# A nanobody against a helical face of a MazG-like protein

A lone tryptophan sits among helices, nonpolar side chains and acidic residues on the target, a MazG-like nucleotide pyrophosphohydrolase family protein from Bacillaceae.

Target sequence: MSDKNIVTETQESFYIYIERVARGAMNIAEKIREEQVGEAMNMIADFSEGVMWISQVIELMKNQNYKIDIDPTKLNEFLSEINEGLEREDYVIVADLFEYEIHPFFKQSQGERFIFEG

Starting nanobody: EVQLVESGGGVVQPGGSLRLSCAASGFLLRLYVTYWYRQAAGIERELIAAIYISGRTTYVDSVKGRFTISRDNSENTMYLQMNSLRAEDTGLYYCARGDIGGLNLNDRDADIWGQGTLVTVSS

The predicted pose of the binder on its target:
């Protein structure tokens, strides 16, 4: 198995996934505002898995001397803020977070590419 | 090339145990949701267990407490430990690679399948 083939395929999957996360963020906000909280909670769990995936890929690529201008600490901040809003049952704030902070972050990230720095 | 290869199937008596393996090549298993499915004769393929990127696992009710899905990232291999086997567990067992969490539209369809390993629970 070639490490170069895995690296290239993982990076291509990453670019596609960033676009899907941006749409997912808006879909979650819409479900919350439509008062479909059960569906929204399932989608938020999926979003959390997606953030873990993004963070793992960034770290794995860094170990291969690739860097991307996407700040993984911001992703953890989003998860923490989501959890706080859900614990308070403040669904307006959670929807606003997805629409006005999370969605724009990932829209801006769509243009970023891994750059070899070794 | 991307592929999944199952192994470990066989014939076992009721109450026995088997451990299935699913070796992945061409991609990193830890970066995908991965599944075990089974198919009994004349019945549609059934999802029975999933392991998520976080390591969280889910099971269909009929196997909870008897089957354990796990993965070894260093070996790029997923496992299904099957205990307390019953005749109804007989079937062809498939591993499959899921999408990256199905974030948009909650899509969890598998895109890569193994060829299956046969498990027969019989006296």
């Amino acid at each position: 198995m070639s490490d170069k083939n895995i690296v290239t395929e993982t990076q291509e999957s990453f670019y596609i996934y960033i676009e899907r996360v941006a749409r997912g963020a808006m879909n979650i906000a819409e479900k919350i505002r439509e008062e479909q909280v059960g569906e929204a909670m399932n989608m938020i769990a999926d979003f959390s898995e997606g953030v873990m995936w993004i963070s793992q890929v960034i770290e794995l690529m860094k170990n291969q001397n690739y860097k991307i201008d996407i700040d993984p600490t911001k992703l953890n901040e989003f998860l923490s803020e989501i959890n706080e809003g859900l614990e308070r049952e403040d669904y307006v704030i959670v929807a606003d977070l997805f629409e006005y902070e999370i969605h724009p972050f990932f829209k801006q990230s769509q243009g970023e590419r891994f750059i070899f720095e070794g | 090339e991307v592929q999944l290869v199952e192994s470990g199937g066989g014939v076992v008596q009721p109450g026995g145990s088997l451990r299935l393996s699913c070796a992945a090549s061409g991609f990193l298993l830890r970066l995908y949701v991965t599944y075990w499915y089974r198919q009994a004769a004349g019945i549609e393929r059934e999802l029975i267990a999933a392991i998520y990127i976080s390591g969280r696992t889910t099971y269909v009710d009929s196997v909870k407490g008897r089957f354990t899905i796990s993965r070894d990232n260093s070996e790029n291999t997923m496992y299904l430990q099957m205990n307390s086997l019953r005749a109804e567990d007989t079937g062809l067992y498939y591993c499959a690679r899921g999408d990256i969490g199905g974030l948009n539209l909650n899509d969890r369809d598998a895109d890569i399948w193994g060829q299956g390993t046969l498990v027969t629970v019989s006296s």

All structures and outcomes here are model predictions, untested by experiment. Numbering is sequential along each chain, not an antibody scheme. Mutations are always in the binder, and each variant is made from and compared with the best design so far, called the parent.

Initially, the binder's L31 in CDR1 rests against that tryptophan, target W53, while CDR2 gathers around target E49. In CDR3, D99 forms a salt bridge with target R20, and I100 and L103 lie against target Y17.

## CDR3 and its neighbouring loops

What does D99I + I100L + G102F do to the starting design? The modelled interface improves, and this variant becomes the parent. I99 trades the salt bridge for packing against target S13, I16 and Y17 and a backbone hydrogen bond to R20. L100 lies against target Y17, E49 and W53. Where G102 only grazed target D46, F102 covers V21, G24, I28, D46 and F47. Burying more nonpolar surface probably helps, but the pose also shifts and no single mutation can take the credit.

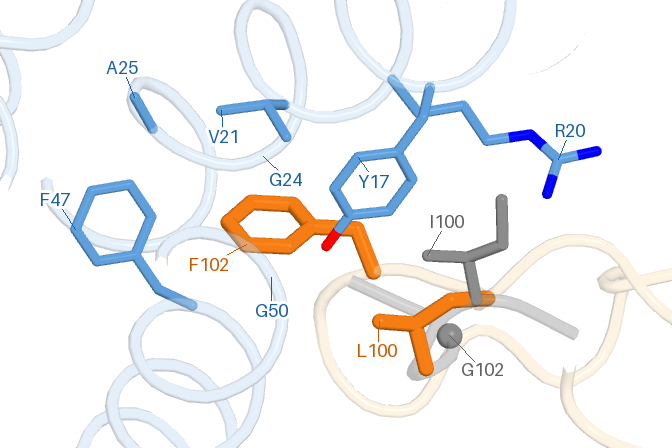
G102F + I100L near target Y17, V21, G24 and F47, with old side chains gray, new ones orange and target residues blue. Dashes in these pictures mark polar contacts in a single prediction; the text follows the consensus of the predictions, so the two can differ.

How does L31G + Y52D compare? It scores far below the parent. L31 had a backbone hydrogen bond to target W53, and Y52 brushed target E49. The variant cannot be placed reliably, so its contacts are unknown. Glycine may loosen CDR1, and aspartate may repel target E49.

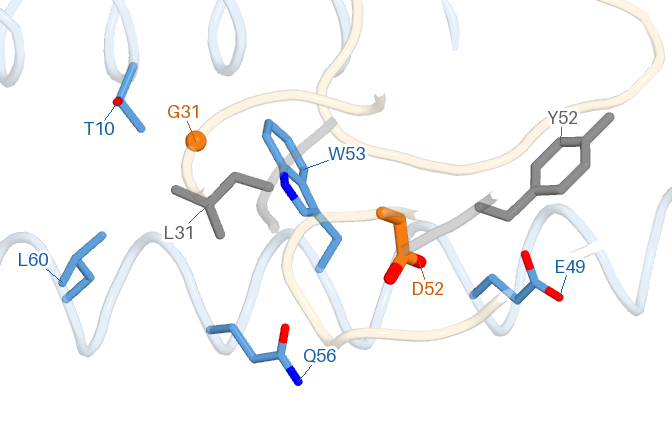
L31G + Y52D with target E49, W53, Q56 and L60.

What follows from R97H + F102K? The modelled interaction gets much weaker. In the parent, R97 pairs with target E9 and F102 covers a largely nonpolar patch. No dependable pose emerges for the variant, but a mostly neutral histidine would be a poor salt-bridge partner, and lysine's charge would be costly to bury.

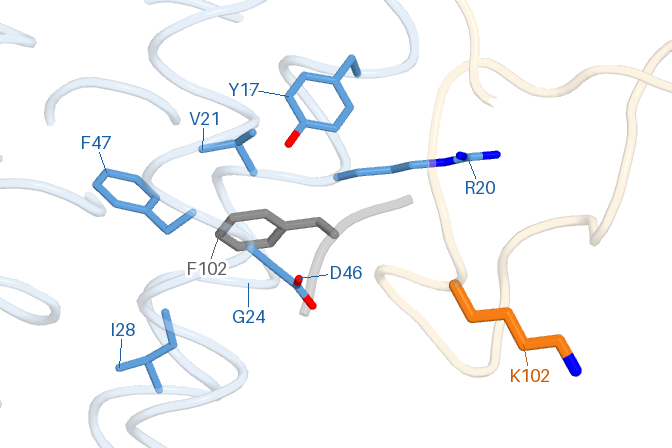
F102K, laid onto the parent's pose, near target V21, G24, I28 and F47.

How does S54K + I99E fare? It is predicted to impair binding severely. K54 reaches target M52, but E99 keeps none of isoleucine's steady contacts with target S13, I16, Y17 and R20. The binder's R56 also loses its salt bridge to target E49. Putting a charge where a nonpolar side chain packed is a plausible cause.

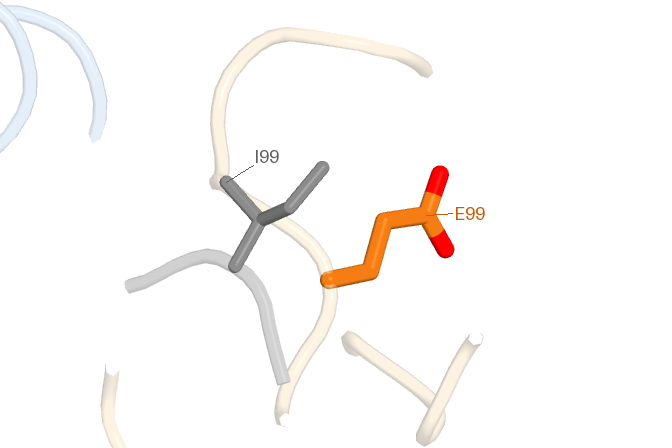
I99E, with the parent laid onto the variant's pose and no target residue near enough to draw.

What is the effect of F27I + R30F + N104L? The modelled interface deteriorates. I27 settles against target E9, and L104 adds target M43 while keeping its backbone bond to D46. F30 finds no steady partner. Losses in CDR3 may outweigh the gains: I99 gives up its bond to target R20, L100 leaves target E49, and F102 leaves target V21.

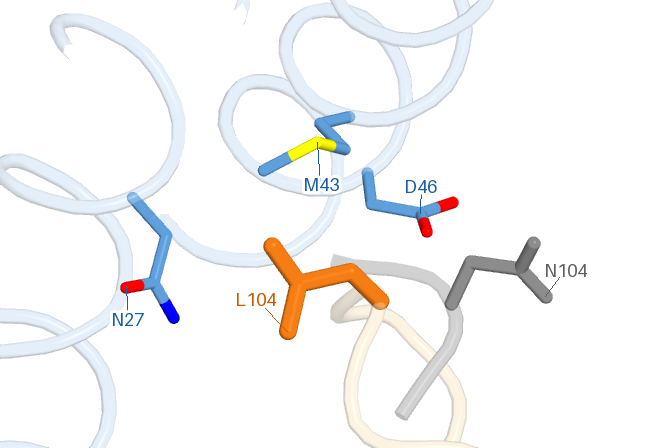
N104L beside target N27, M43 and D46.

## Around target D46 and E49

What happens with L103G alone? It is expected to enhance affinity, and it is carried forward. Leucine's contact with target M43 gives way to a backbone hydrogen bond to target D46, and L100 gains one to target R20, although R56 loses its salt bridge to target E49. Glycine's small size and flexibility probably let the loop backbone fit more closely.

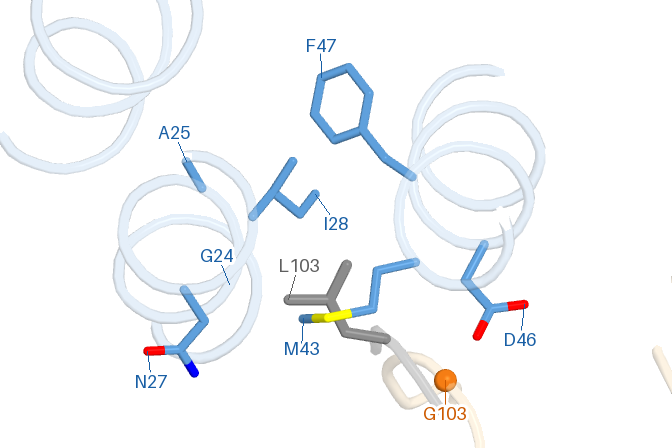
L103G among target I28, M43, D46 and F47.

What about L100G + G101I? The modelled interaction gets weaker. I101 packs against target Y17 and G50, where glycine made only glancing contacts, but G100 loses leucine's packing against target Y17, E49 and W53 and the bond to R20. Bulk one position along apparently cannot replace it.

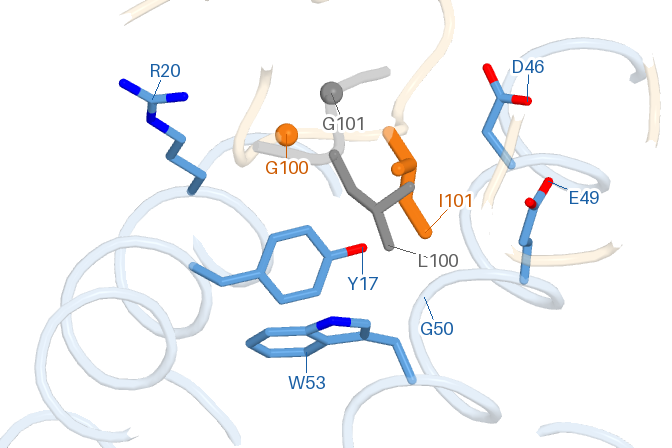
L100G + G101I with target Y17, E49, G50 and W53.

How does Y52R + S54N perform? It scores above the parent and replaces it. Tyrosine only skimmed target E49, whereas R52 forms salt bridges with both D46 and E49. N54 keeps the backbone bond that serine made to target E49. A positive charge facing this acidic pair is the likelier explanation, though it is not tested alone.

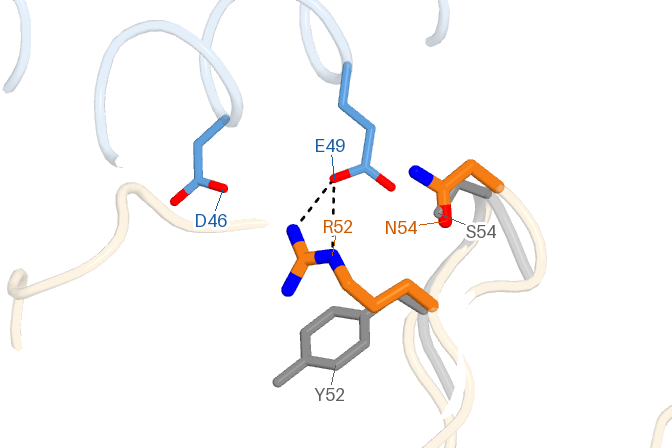
Y52R + S54N beside target D46 and E49.

What comes of L100I + F102G? The modelled interface deteriorates sharply. I100 retains leucine's partners and adds target G50. G102 makes backbone hydrogen bonds to target Y17 and D46, but the ring's packing against target V21, G24, I28, M43 and F47 disappears. The new bonds seem a poor exchange for that buried surface.

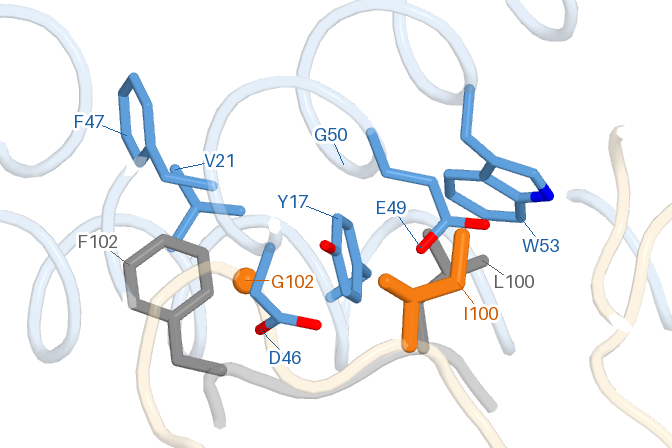
L100I + F102G with target Y17, V21, F47 and W53.

## CDR1 and the span of CDR3

What does V33I do? The modelled interaction is essentially unchanged, and the parent stays. Neither side chain makes steady contact with the target, so the extra carbon presumably has little to act on.

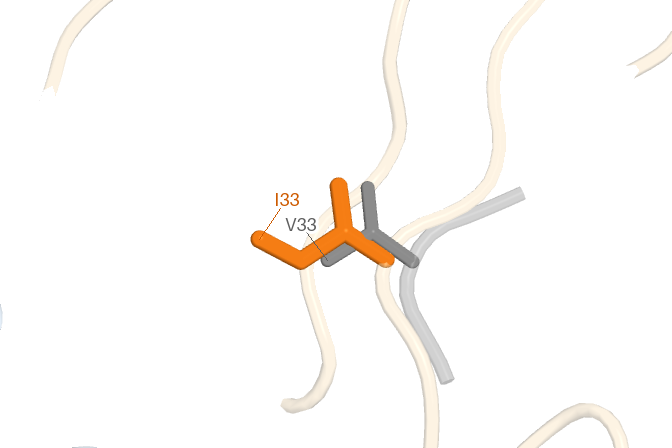
V33I, with no target residue close enough to draw.

Where does G26H + F27Y + L100F stand? It scores below the parent. H26 gains hydrogen bonds to target D3 and N5, while Y27 stays as loosely engaged as its predecessor. F100 reaches target G50 but loses W53 and the backbone bond to R20. The ring may fit this position less well than leucine, at a cost the peripheral bonds do not repay.

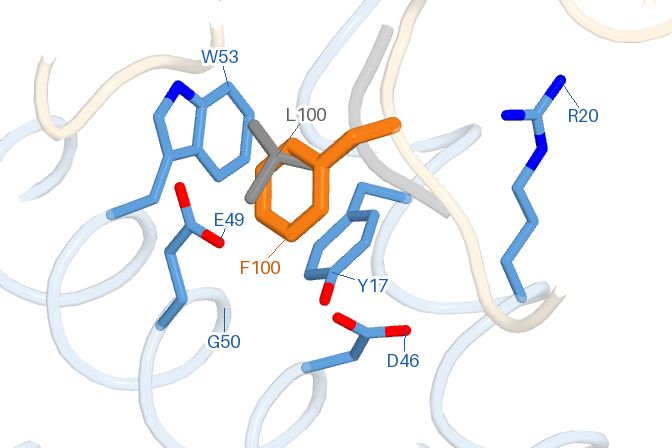
L100F among target Y17, R20, E49, G50 and W53.

How does the design respond to N54S + D107K? It scores about level with the parent, which is retained. S54 loses the backbone bond to target E49, and K107 loses aspartate's contacts with target R20 and its salt bridge to R23. The contacts do not explain the tie, though it suggests these ones are dispensable.

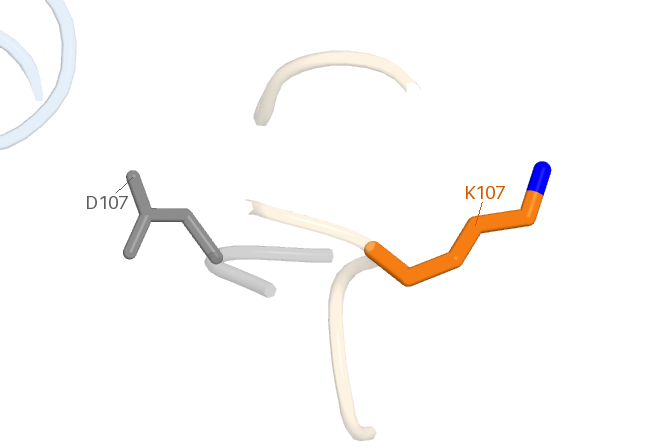
D107K, with the parent laid onto the variant's pose and no target residue within drawing range.

What results from R30H + L100V + F102L? It is expected to reduce affinity. H30 shifts a faint contact from target L60 to Q56. V100 loses target E49 and the bond to R20, while L102 keeps target V21, G24 and F47 but loses I28 and M43. The smaller CDR3 side chains probably fill their sites less completely.

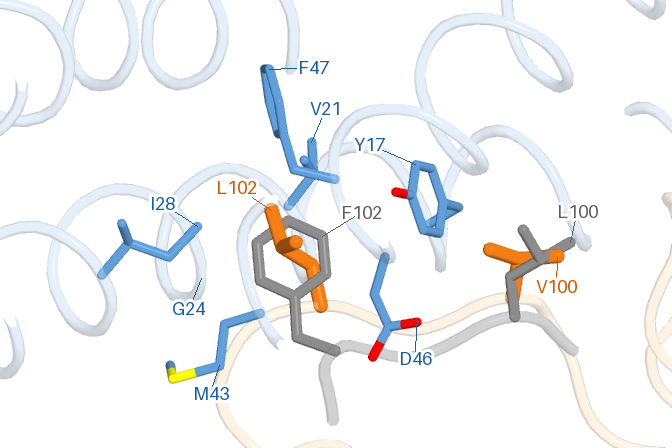
L100V + F102L near target Y17, V21, I28, M43 and F47.

And R30H + N104P? It is predicted to improve binding and becomes the parent. H30 again merely brushes target Q56, and P104 gives up asparagine's hydrogen bond to target E39 without finding a new partner. Elsewhere, L31 gains target Q56, and F102 gains target D46 while losing I28. Proline may steady the loop, but the contacts do not settle which mutation helps.

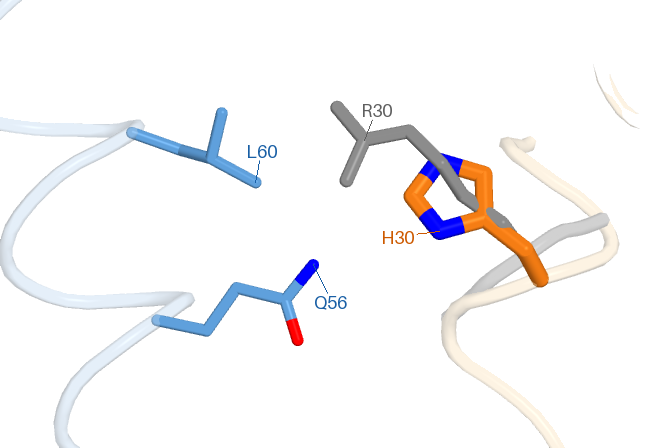
R30H beside target Q56 and L60.

## Around target Y17 and W53

What is the outcome of L31F + R97K + F102Y? The modelled interaction gets far weaker. F31 keeps the backbone bond to target W53 and trades Q56 for T10, and K97 still pairs with target E9. Y102 hydrogen-bonds to target Y17 but loses M43. The binder's R108 also loses its salt bridge to target D46, and its D111 comes near the like-charged target E9. These charge changes, or a poorly accommodated hydroxyl, may explain why such mild substitutions cost so much.

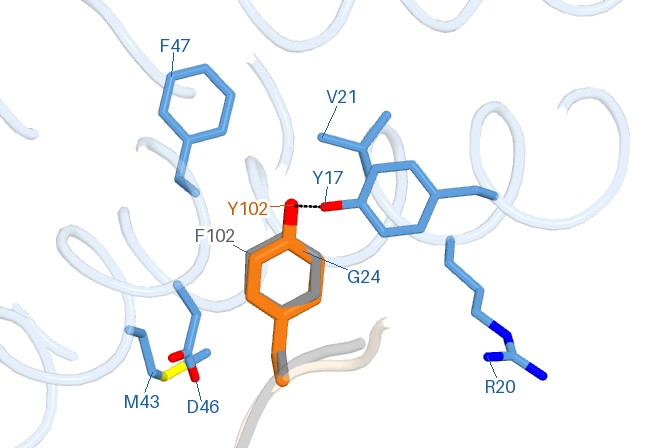
F102Y among target Y17, V21, M43, D46 and F47.

How does I53T + L100V + F102P turn out? It is expected to reduce affinity greatly. The pose shifts: T53 loses target E49, V100 moves to target S13, I16 and Y17, and P102 occupies leucine's former site on target Y17, E49 and W53. I99 loses target S13, I16 and its bond to R20. Without the ring as an anchor, the loop may slip out of register.

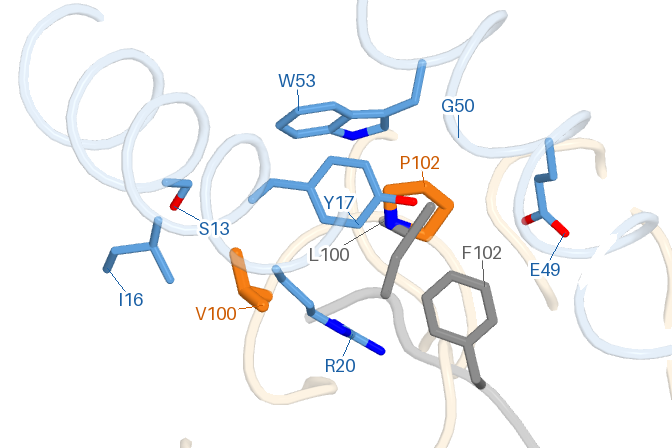
L100V + F102P near target S13, Y17, E49 and W53, with the parent laid onto the variant's pose.

What does V33I + L100Q + A110V bring? The modelled interface deteriorates. Positions 33 and 110 have no steady target contact before or after. Q100 keeps target Y17, W53 and the bond to R20 but loses E49, and R108 loses its salt bridge to target D46. Since V33I alone was neutral, suspicion falls on a polar glutamine between aromatic rings, though A110V could act indirectly.

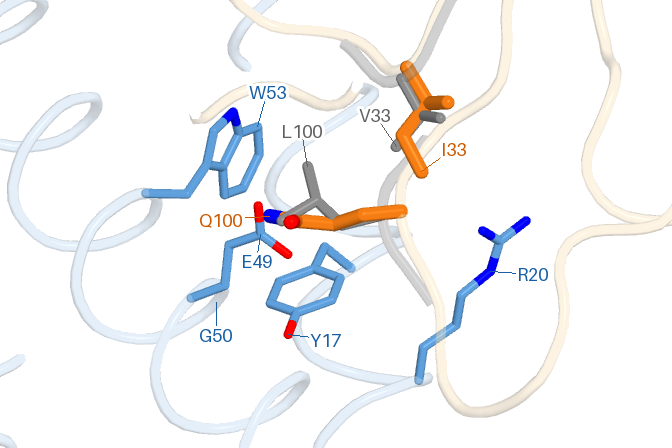
V33I + L100Q with target Y17, R20, E49 and W53.

Where does L31P + L100T land? It scores far below the parent. The model gives no trustworthy arrangement to set against the leucines' contacts around target W53. Proline may distort the CDR1 backbone that bonded to it, and threonine may be too small and polar for position 100.

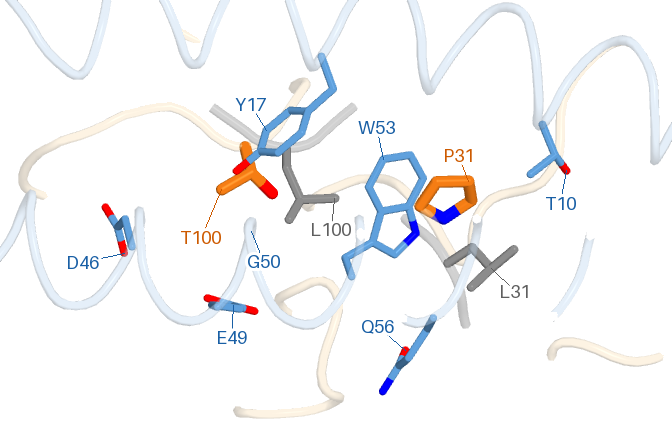
L31P + L100T with target Y17, E49, W53 and Q56.

## The whole interface

The best design carries R30H + Y52R + S54N + D99I + I100L + G102F + L103G + N104P. It scores far above the start, and its interface is predicted with confidence.

Final sequence: EVQLVESGGGVVQPGGSLRLSCAASGFLLHLYVTYWYRQAAGIERELIAAIRINGRTTYVDSVKGRFTISRDNSENTMYLQMNSLRAEDTGLYYCARGILGFGPLNDRDADIWGQGTLVTVSS

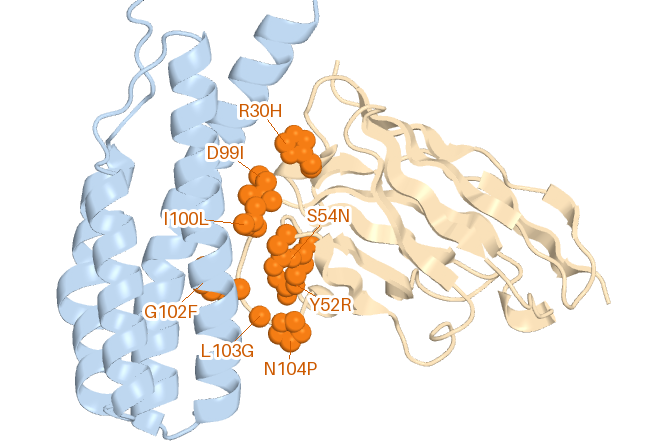
The final complex, with the target pale blue, the binder pale orange and side chains that differ from the start as orange spheres.

The predictions favor a nonpolar CDR3 core: isoleucine at 99 against target S13, I16 and Y17, leucine at 100 between target Y17 and W53, and phenylalanine at 102 over target V21, G24, M43 and F47. Glycine at 103, the only gain isolated by a single mutation, allows a backbone bond to target D46, and proline is accommodated next to it.

Around that core, they favor arginines facing the target's acids, with R52 at D46 and E49, R97 at E9 and R108 at D46, and they favor keeping the binder's L31 beside target W53. The changes to avoid, judging from variants with several mutations, are charge at 99 or 102, smaller, polar or aromatic replacements for L100, removal or hydroxylation of the F102 ring, and glycine or proline at 31.